Designing an antibody against a Vulcanisaeta UPF0033 protein

A helical glutamate, met by both side chains and backbone of an antibody Fv, stands out at this site on the UPF0033 domain-containing protein from Vulcanisaeta. All structures and binding outcomes here are computational estimates, and none has been measured.

Target sequence: MRVGELTVDLRGIGCPYGSTLAIQNFRDAPVGSVITFILDDEECYLTLKRLFPLLGQRVIKTEEQNKVYKLSVLKVRFF

Starting antibody: VH: QVQLVQSGAEVKKPGASVKVSCKASGYIFAGKLMHWVRQAPGQGLEWMGYIYSLVDYTKYNEKFRGKATMTSDTSASTAYMELSSLRSDDTAVYYCARGRSGKYYFAYWGQGTTVTVSS VL: DIVMTQSPSTLSASVGDRVTITCKASQDISNDLAWYQQKPGKAPKLLISDASTLESGVPSRFSGSGSGTEFTLTISSLQPDDFATYFCQQYYVKPYTFGQGTKLEIK

Predicted structure:
């Protein structure tokens, strides 16, 4: 798998299933990748924004725009 | 059957504080935003903000920043809103409210708590 | 902040009348508009979401329409239970804001 940037569009998917899909896609990405999640569920967004730092990963960018939330996470450790 | 049951009416003097509670049942409290909405006498409704107890996150309408403090006790399925430095224009009914998943309109409301601030 | 303006402020009508209440937004809010009914001493009750979607258990005489900046709530044949105050609410952007209300009174 090539290290790079991946966008995962999770709009239309509620929690907890949305957060499950986010974790699965993140787990499949190589260390050093930046994964950007696009969400329209604020509860999912707030949960993931907290969860990734607790998993030892680095949130590098957040965007909140009219009920669309983007969360960019750098995978800094194997998971 | 979602239920939101609020604490009783309060009468306070200017300068005091008050803490309103909202006990939730019928759903997983931690997994949903709990909103607060106020209604001054004879007036419309104002969104005050929310708390997300799962991650202990609060979001305030800027109008109420510094006036309201929202907290929760997840083990008691209870949200709290404290109003500080009360003034007569804080006299209102305060509602807790919850939306449907992923939605920002309010399908579930508490019965309201009347806070009266008078000298 | 998005200002929501309702008209009329007070509406007098009789049982059986068709009534329409208007809500105007100060900017485009797409269809992110809800309607509430409130009776004295009670919490608001959700009637309509997403401008036109009828909430479960709400009588079919209620309907909503509109998008962008202008929205209407219509009661096709007014019943005694419908005398109340009605509020619109936008949820397009924080802070979420409400109209000032329309009081529907018996003539």
């Amino acid at each position: 798998m090539r290290v790079g940037e991946l966008t995962v569009d999770l709009r239309g998917i509620g929690c907890p299933y949305g957060s499950t899909l986010a974790i699965q896609n993140f787990r499949d990405a190589p260390v050093g990748s930046v994964i950007t999640f696009i969400l329209d569920d604020e509860e999912c967004y707030l949960t993931l924004k907290r969860l990734f730092p607790l998993l030892g990963q680095r949130v590098i960018k957040t965007e909140e725009q009219n009920k669309v939330y983007k969360l960019s996470v750098l995978k800094v450790r194997f998971f | 059957q979602v239920q939101l049951v609020q604490s009783g009416a309060e009468v306070k003097k200017p300068g005091a504080s008050v803490k309103v509670s909202c006990k939730a049942s019928g759903y997983i409290f931690a997994g949903k935003l709990m909103h607060w909405v106020r209604q001054a006498p004879g007036q419309g409704l104002e969104w005050m903000g929310y708390i997300y107890s799962l991650v202990d996150y609060t979001k305030y309408n800027e109008k109420f920043r510094g006036k309201a403090t929202m907290t929760s006790d997840t083990s008691a399925s209870t949200a709290y809103m404290e109003l500080s430095s009360l003034r007569s224009d804080d006299t209102a009914v305060y509602y807790c409210a919850r939306g449907r998943s992923g939605k920002y309109y309010f399908a579930y409301w508490g019965q309201g708590t009347t806070v009266t601030v008078s000298s | 902040d998005i200002v929501m303006t309702q008209s009329p402020s007070t509406l007098s009508a009789s049982v059986g009348d068709r009534v329409t209440i208007t809500c105007k937004a100060s900017q485009d809010i797409s269809n992110d508009l809800a309607w509430y009914q409130q009776k004295p001493g009670k919490a608001p009750k959700l009637l309509i979401s997403d401008a036109s979607t009828l909430e479960s258990g709400v009588p079919s005489r209620f309907s909503g329409s509109g998008s962008g900046t202008e929205f209407t709530l219509t009661i096709s044949s007014l019943q005694p239970d419908d005398f109340a105050t009605y509020f619109c609410q936008q949820y397009y952007v924080k802070p979420y804001t409400f109209g000032q209300g329309t009081k529907l009174e018996i003539k």

HC and LC mark the antibody's heavy and light chains, each numbered sequentially, and unprefixed residues belong to the target. That glutamate, E43, forms a salt bridge with HC K32 and also meets HC L33 and HC Y52. Its neighbor E42 contacts HC Y50, HC Y104 and LC K94, while K67 pairs with LC D32. Each design is built on and compared with the baseline, the best so far, initially the starting antibody.

Problem: What do HC Y52M and HC L54S do in CDR-H2?

Solution: The modelled interaction gets much weaker. HC Y52 originally lies against E43 and L46 and hydrogen-bonds to T47 and the E43 backbone, while HC L54 touches T47. The variant cannot be placed reliably, perhaps because methionine lacks the ring and hydroxyl and serine offers little nonpolar surface.

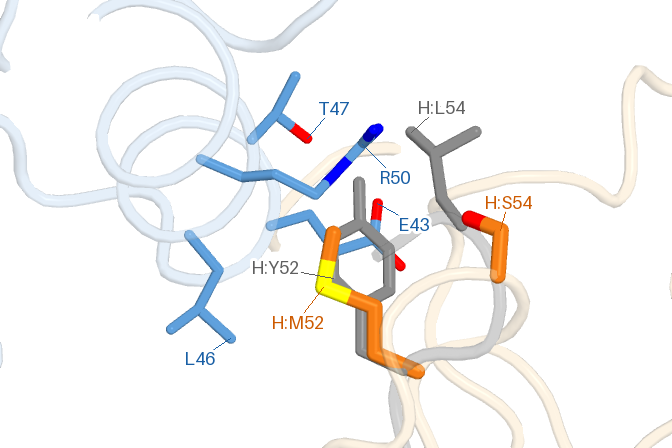
HC Y52M and HC L54S near E43, L46, T47 and R50, with old side chains gray, new ones orange and target residues blue. Each close-up shows one of several predicted models, with close polar atoms joined by dashes; some don't hold up in repeat predictions, and the text doesn't count them.

Problem: How does HC L33D fare with LC Y96R?

Solution: Predicted binding is far weaker, with no dependable pose. In the baseline, HC L33 of CDR-H1 holds E43 through packing and a backbone hydrogen bond, and LC Y96 of CDR-L3 grazes E42. Aspartate may repel these glutamates, though arginine's bulk could also contribute.

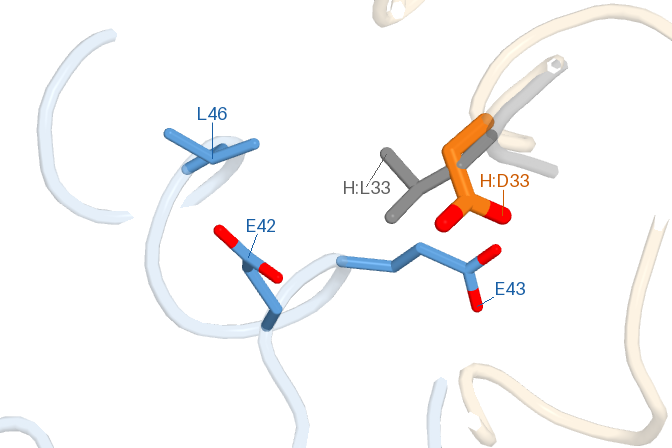
HC L33D laid onto the earlier pose, beside E42, E43 and L46.

Problem: What follows from HC V55Y and LC Y92H?

Solution: The modelled interaction weakens. HC Y55 trades valine's packing against L46 for a hydrogen bond to its backbone, and LC H92 hydrogen-bonds to N66 without tyrosine's packing. Despite gains such as an HC K59 salt bridge to E64, HC Y50 loses L46 and HC Y52 loses E43, suggesting that CDR-H2 is displaced.

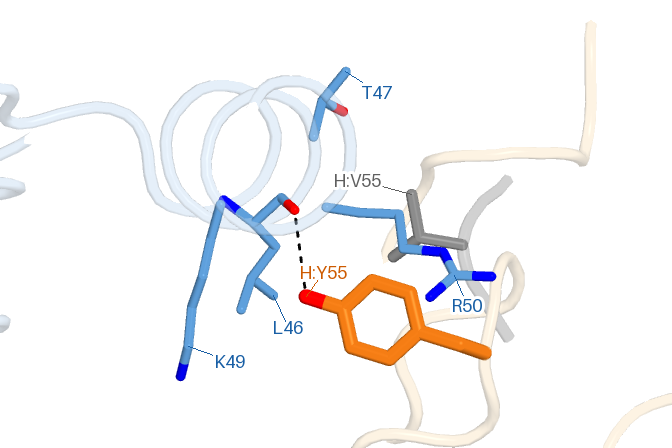
HC V55Y with L46, T47, K49 and R50.

Problem: What happens with HC Y52N and HC L54H?

Solution: A large drop in predicted binding results, and no trustworthy pose emerges. Both newcomers can hydrogen-bond, but asparagine is probably too short to span E43, L46 and T47 as tyrosine does. Histidine also replaces leucine's nonpolar surface beside T47.

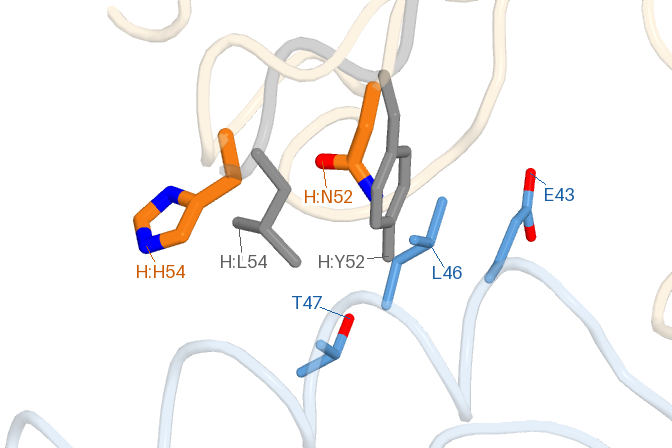
HC Y52N and HC L54H beside E43, L46 and T47.

Problem: How does the antibody respond to HC L33Y and HC Y104N?

Solution: Its modelled interaction becomes much weaker, and its placement is uncertain. HC Y104 in CDR-H3 normally rests against E42 and K67 and hydrogen-bonds to Y69 and the E42 backbone. Asparagine may not reach them all, while tyrosine at HC 33 may crowd E43.

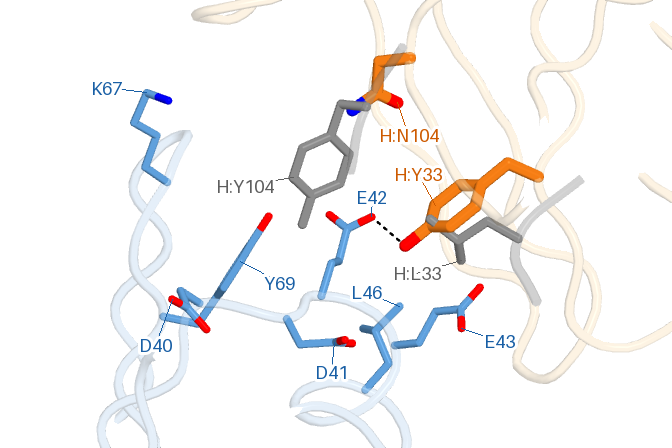
HC L33Y and HC Y104N among target residues including E42, E43, K67 and Y69.

Problem: What comes of LC Y92L and LC V93S in CDR-L3?

Solution: The modelled interaction gets stronger, and both substitutions enter the baseline. LC L92 still lies against N66 but lacks tyrosine's hydrogen bond, which therefore seems dispensable. LC S93 brushes N66, where valine has no steady contact. These small differences do not clearly explain the gain.

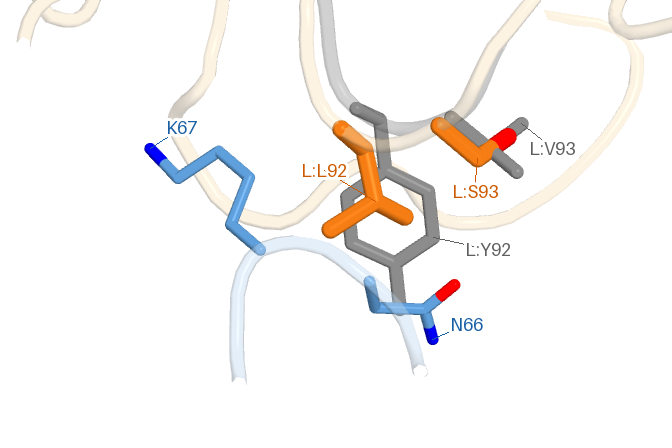
LC Y92L and LC V93S next to N66 and K67.

Problem: What is the effect of HC Y52H with LC L92I?

Solution: Predicted binding falls sharply, leaving no reliable pose. Histidine is aromatic but may lack tyrosine's reach to E43 and T47, and isoleucine may fit N66 differently from leucine. The recurring losses when HC Y52 is replaced point toward that position, without isolating it.

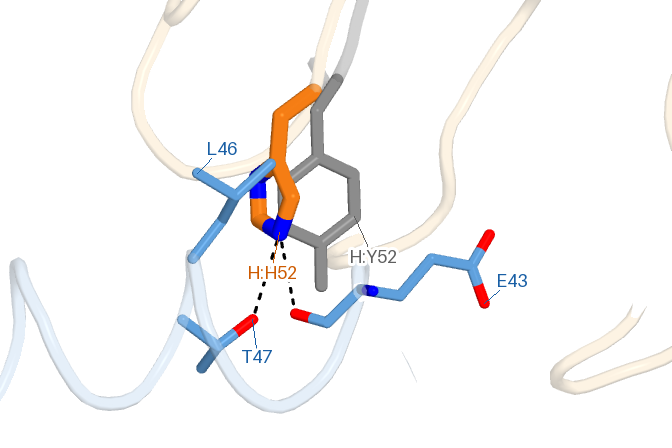
HC Y52H with E43, L46 and T47.

Problem: How do HC L33I and HC G102R affect the interface?

Solution: The modelled interaction becomes much stronger, and both are carried forward. Where glycine only skims the acidic surface, HC R102 forms a salt bridge with D40 and lies along G12, G14 and D41. HC I33 keeps the E43 contacts and adds packing against E42, while HC S101 gains a hydrogen bond to D41. A long, positive side chain plausibly suits these acidic, glycine-rich loops, although either substitution may contribute.

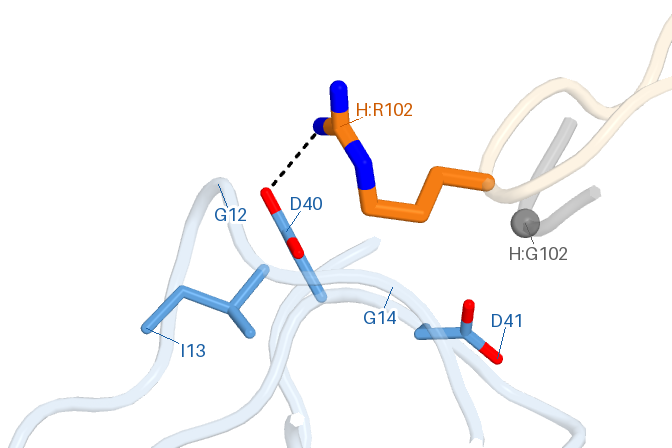
HC G102R beside G12, I13, G14, D40 and D41.

Problem: What do HC Y57T and HC S101K produce?

Solution: They give a weaker modelled interaction. Threonine retains tyrosine's contact with L46, but HC K101 rests against G14 instead of hydrogen-bonding to D41, and HC R102 loses its packing against D40. Added positive charge evidently need not find an acidic partner.

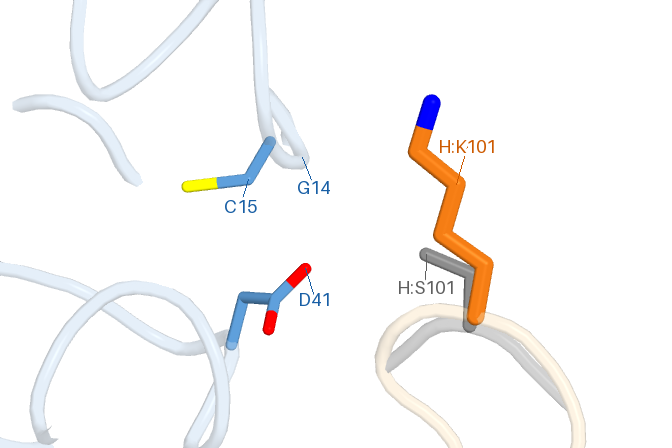
HC S101K near G14, C15 and D41.

Problem: What if HC Y57T accompanies HC K32R?

Solution: Predicted binding is about the same, so the baseline stands. Arginine preserves lysine's salt bridge with E43, and threonine still touches L46, so each appears able to fill the existing role.

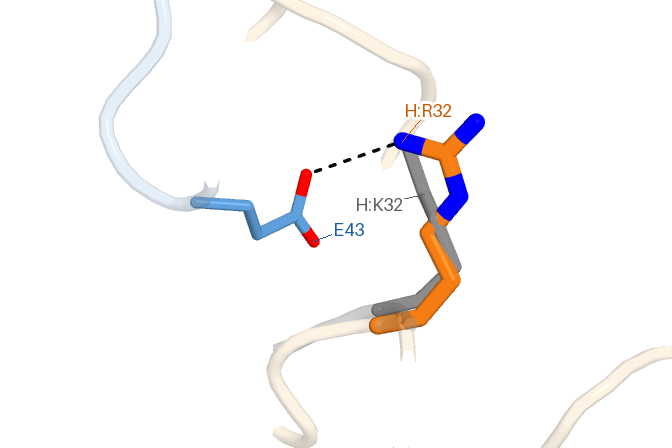
HC K32R beside E43.

Problem: How does HC Y57T fare with HC G99A?

Solution: The modelled interaction gets weaker. The L46 contact persists, and neither residue at HC 99 steadily touches the target. However, HC S101 loses its bond to D41, and HC Y104 exchanges bonds to the D40 and E42 backbones for one to the E42 side chain. Alanine's methyl group may reshape CDR-H3.

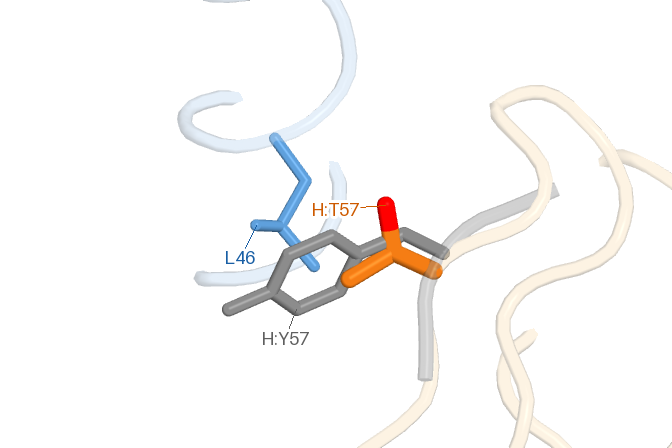
HC Y57T beside L46.

Problem: What results from LC L92Q and LC Y96H?

Solution: Predicted binding weakens. Glutamine only grazes N66 and K67, giving up leucine's packing, and histidine loses tyrosine's faint touch on E42. HC Y104 also loses its bond to the E42 backbone, so CDR-L3 may help position CDR-H3.

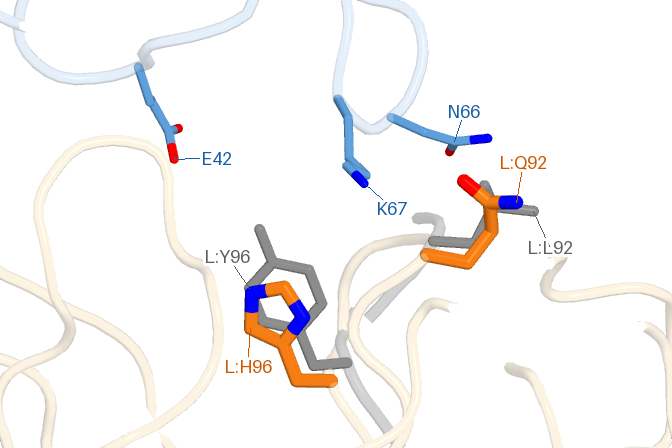
LC L92Q and LC Y96H with E42, N66 and K67.

Problem: What happens when HC K32R joins HC S101K?

Solution: The modelled interaction is essentially unchanged, and neither is kept. HC R32 maintains the E43 salt bridge, while HC K101 replaces serine's hydrogen bond with salt bridges to D41 and E43. The cost of stripping water from these charges may offset their pairing.

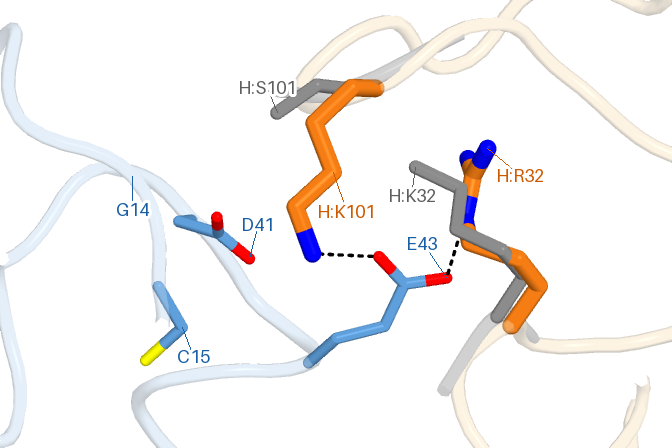
HC S101K and HC K32R near G14, C15, D41 and E43.

Problem: How does HC S101K behave with HC R102G?

Solution: A much weaker modelled interaction follows. Glycine gives up arginine's D40 salt bridge and loop packing, and HC K101 bonds to the C15 backbone instead of D41. A positive charge next door apparently cannot stand in for the arginine.

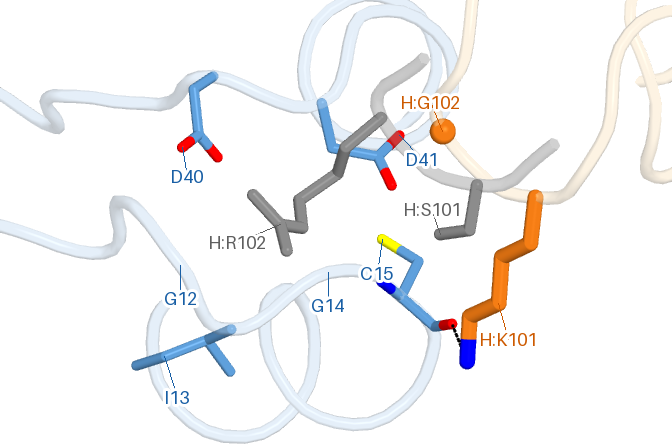
HC R102G and HC S101K beside G12 through C15, D40 and D41.

Problem: What about HC K32R with HC R102G?

Solution: Predicted binding is weaker. The E43 salt bridge survives, but glycine makes only glancing contacts, and the bond from HC S101 to D41 disappears. Since HC K32R is tolerated in other pairings, losing HC R102 is the likelier cause.

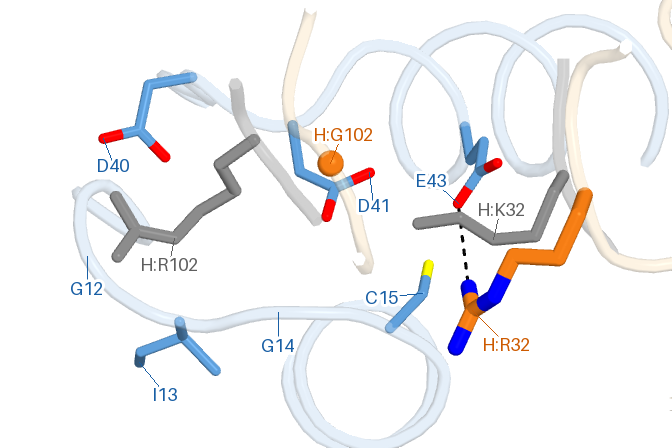
HC R102G and HC K32R with G12 through C15, D40, D41 and E43.

Problem: What do HC V55L and LC Y96H do together?

Solution: They weaken the modelled interaction greatly. Leucine keeps valine's contacts with L46 and R50 and adds a backbone hydrogen bond to R50, while histidine has no steady contact with E42. Elsewhere, HC Y52 and HC Y104 lose bonds to the backbones of E43 and D40, respectively, and HC K103 approaches the like-charged K67. These indirect changes may outweigh the local gain.

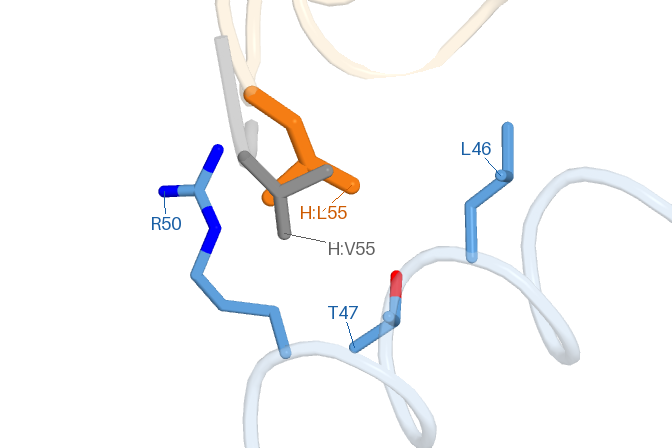
HC V55L next to L46, T47 and R50.

The best design overall carries HC L33I, HC G102R, LC Y92L and LC V93S. Its modelled interaction is much stronger than the starting antibody's, and its interface is predicted with moderate confidence.

Final antibody: VH: QVQLVQSGAEVKKPGASVKVSCKASGYIFAGKIMHWVRQAPGQGLEWMGYIYSLVDYTKYNEKFRGKATMTSDTSASTAYMELSSLRSDDTAVYYCARGRSRKYYFAYWGQGTTVTVSS VL: DIVMTQSPSTLSASVGDRVTITCKASQDISNDLAWYQQKPGKAPKLLISDASTLESGVPSRFSGSGSGTEFTLTISSLQPDDFATYFCQQYLSKPYTFGQGTKLEIK

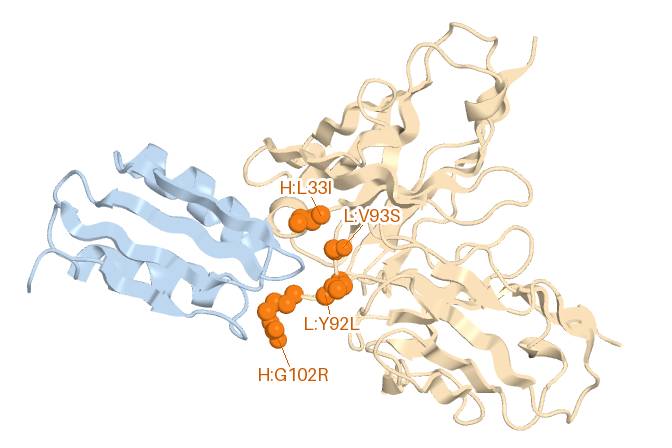
The whole final complex, with the target pale blue, the antibody pale orange and side chains that differ from the start as orange spheres.

The predictions favor well-placed complementary charges: HC R102 at D40, lysine or arginine at HC 32 for E43, LC K94 at E42 and LC D32 at K67. Around E42 and E43, tyrosines at HC 50, 52 and 104 combine packing with hydrogen bonds. Aliphatic side chains complete the fit, with HC I33 against both glutamates, HC V55 against L46 and R50, and LC L92 against N66, alongside LC S93.

The predictions also favor keeping HC G99 and HC S101 small and retaining LC Y96, despite its slight contact. Substitutions come in pairs here, so individual blame is inferred, but the changes to avoid appear to be replacing HC Y52, HC R102 or HC Y104, enlarging HC V55, and putting an acid or a bulky ring at HC 33.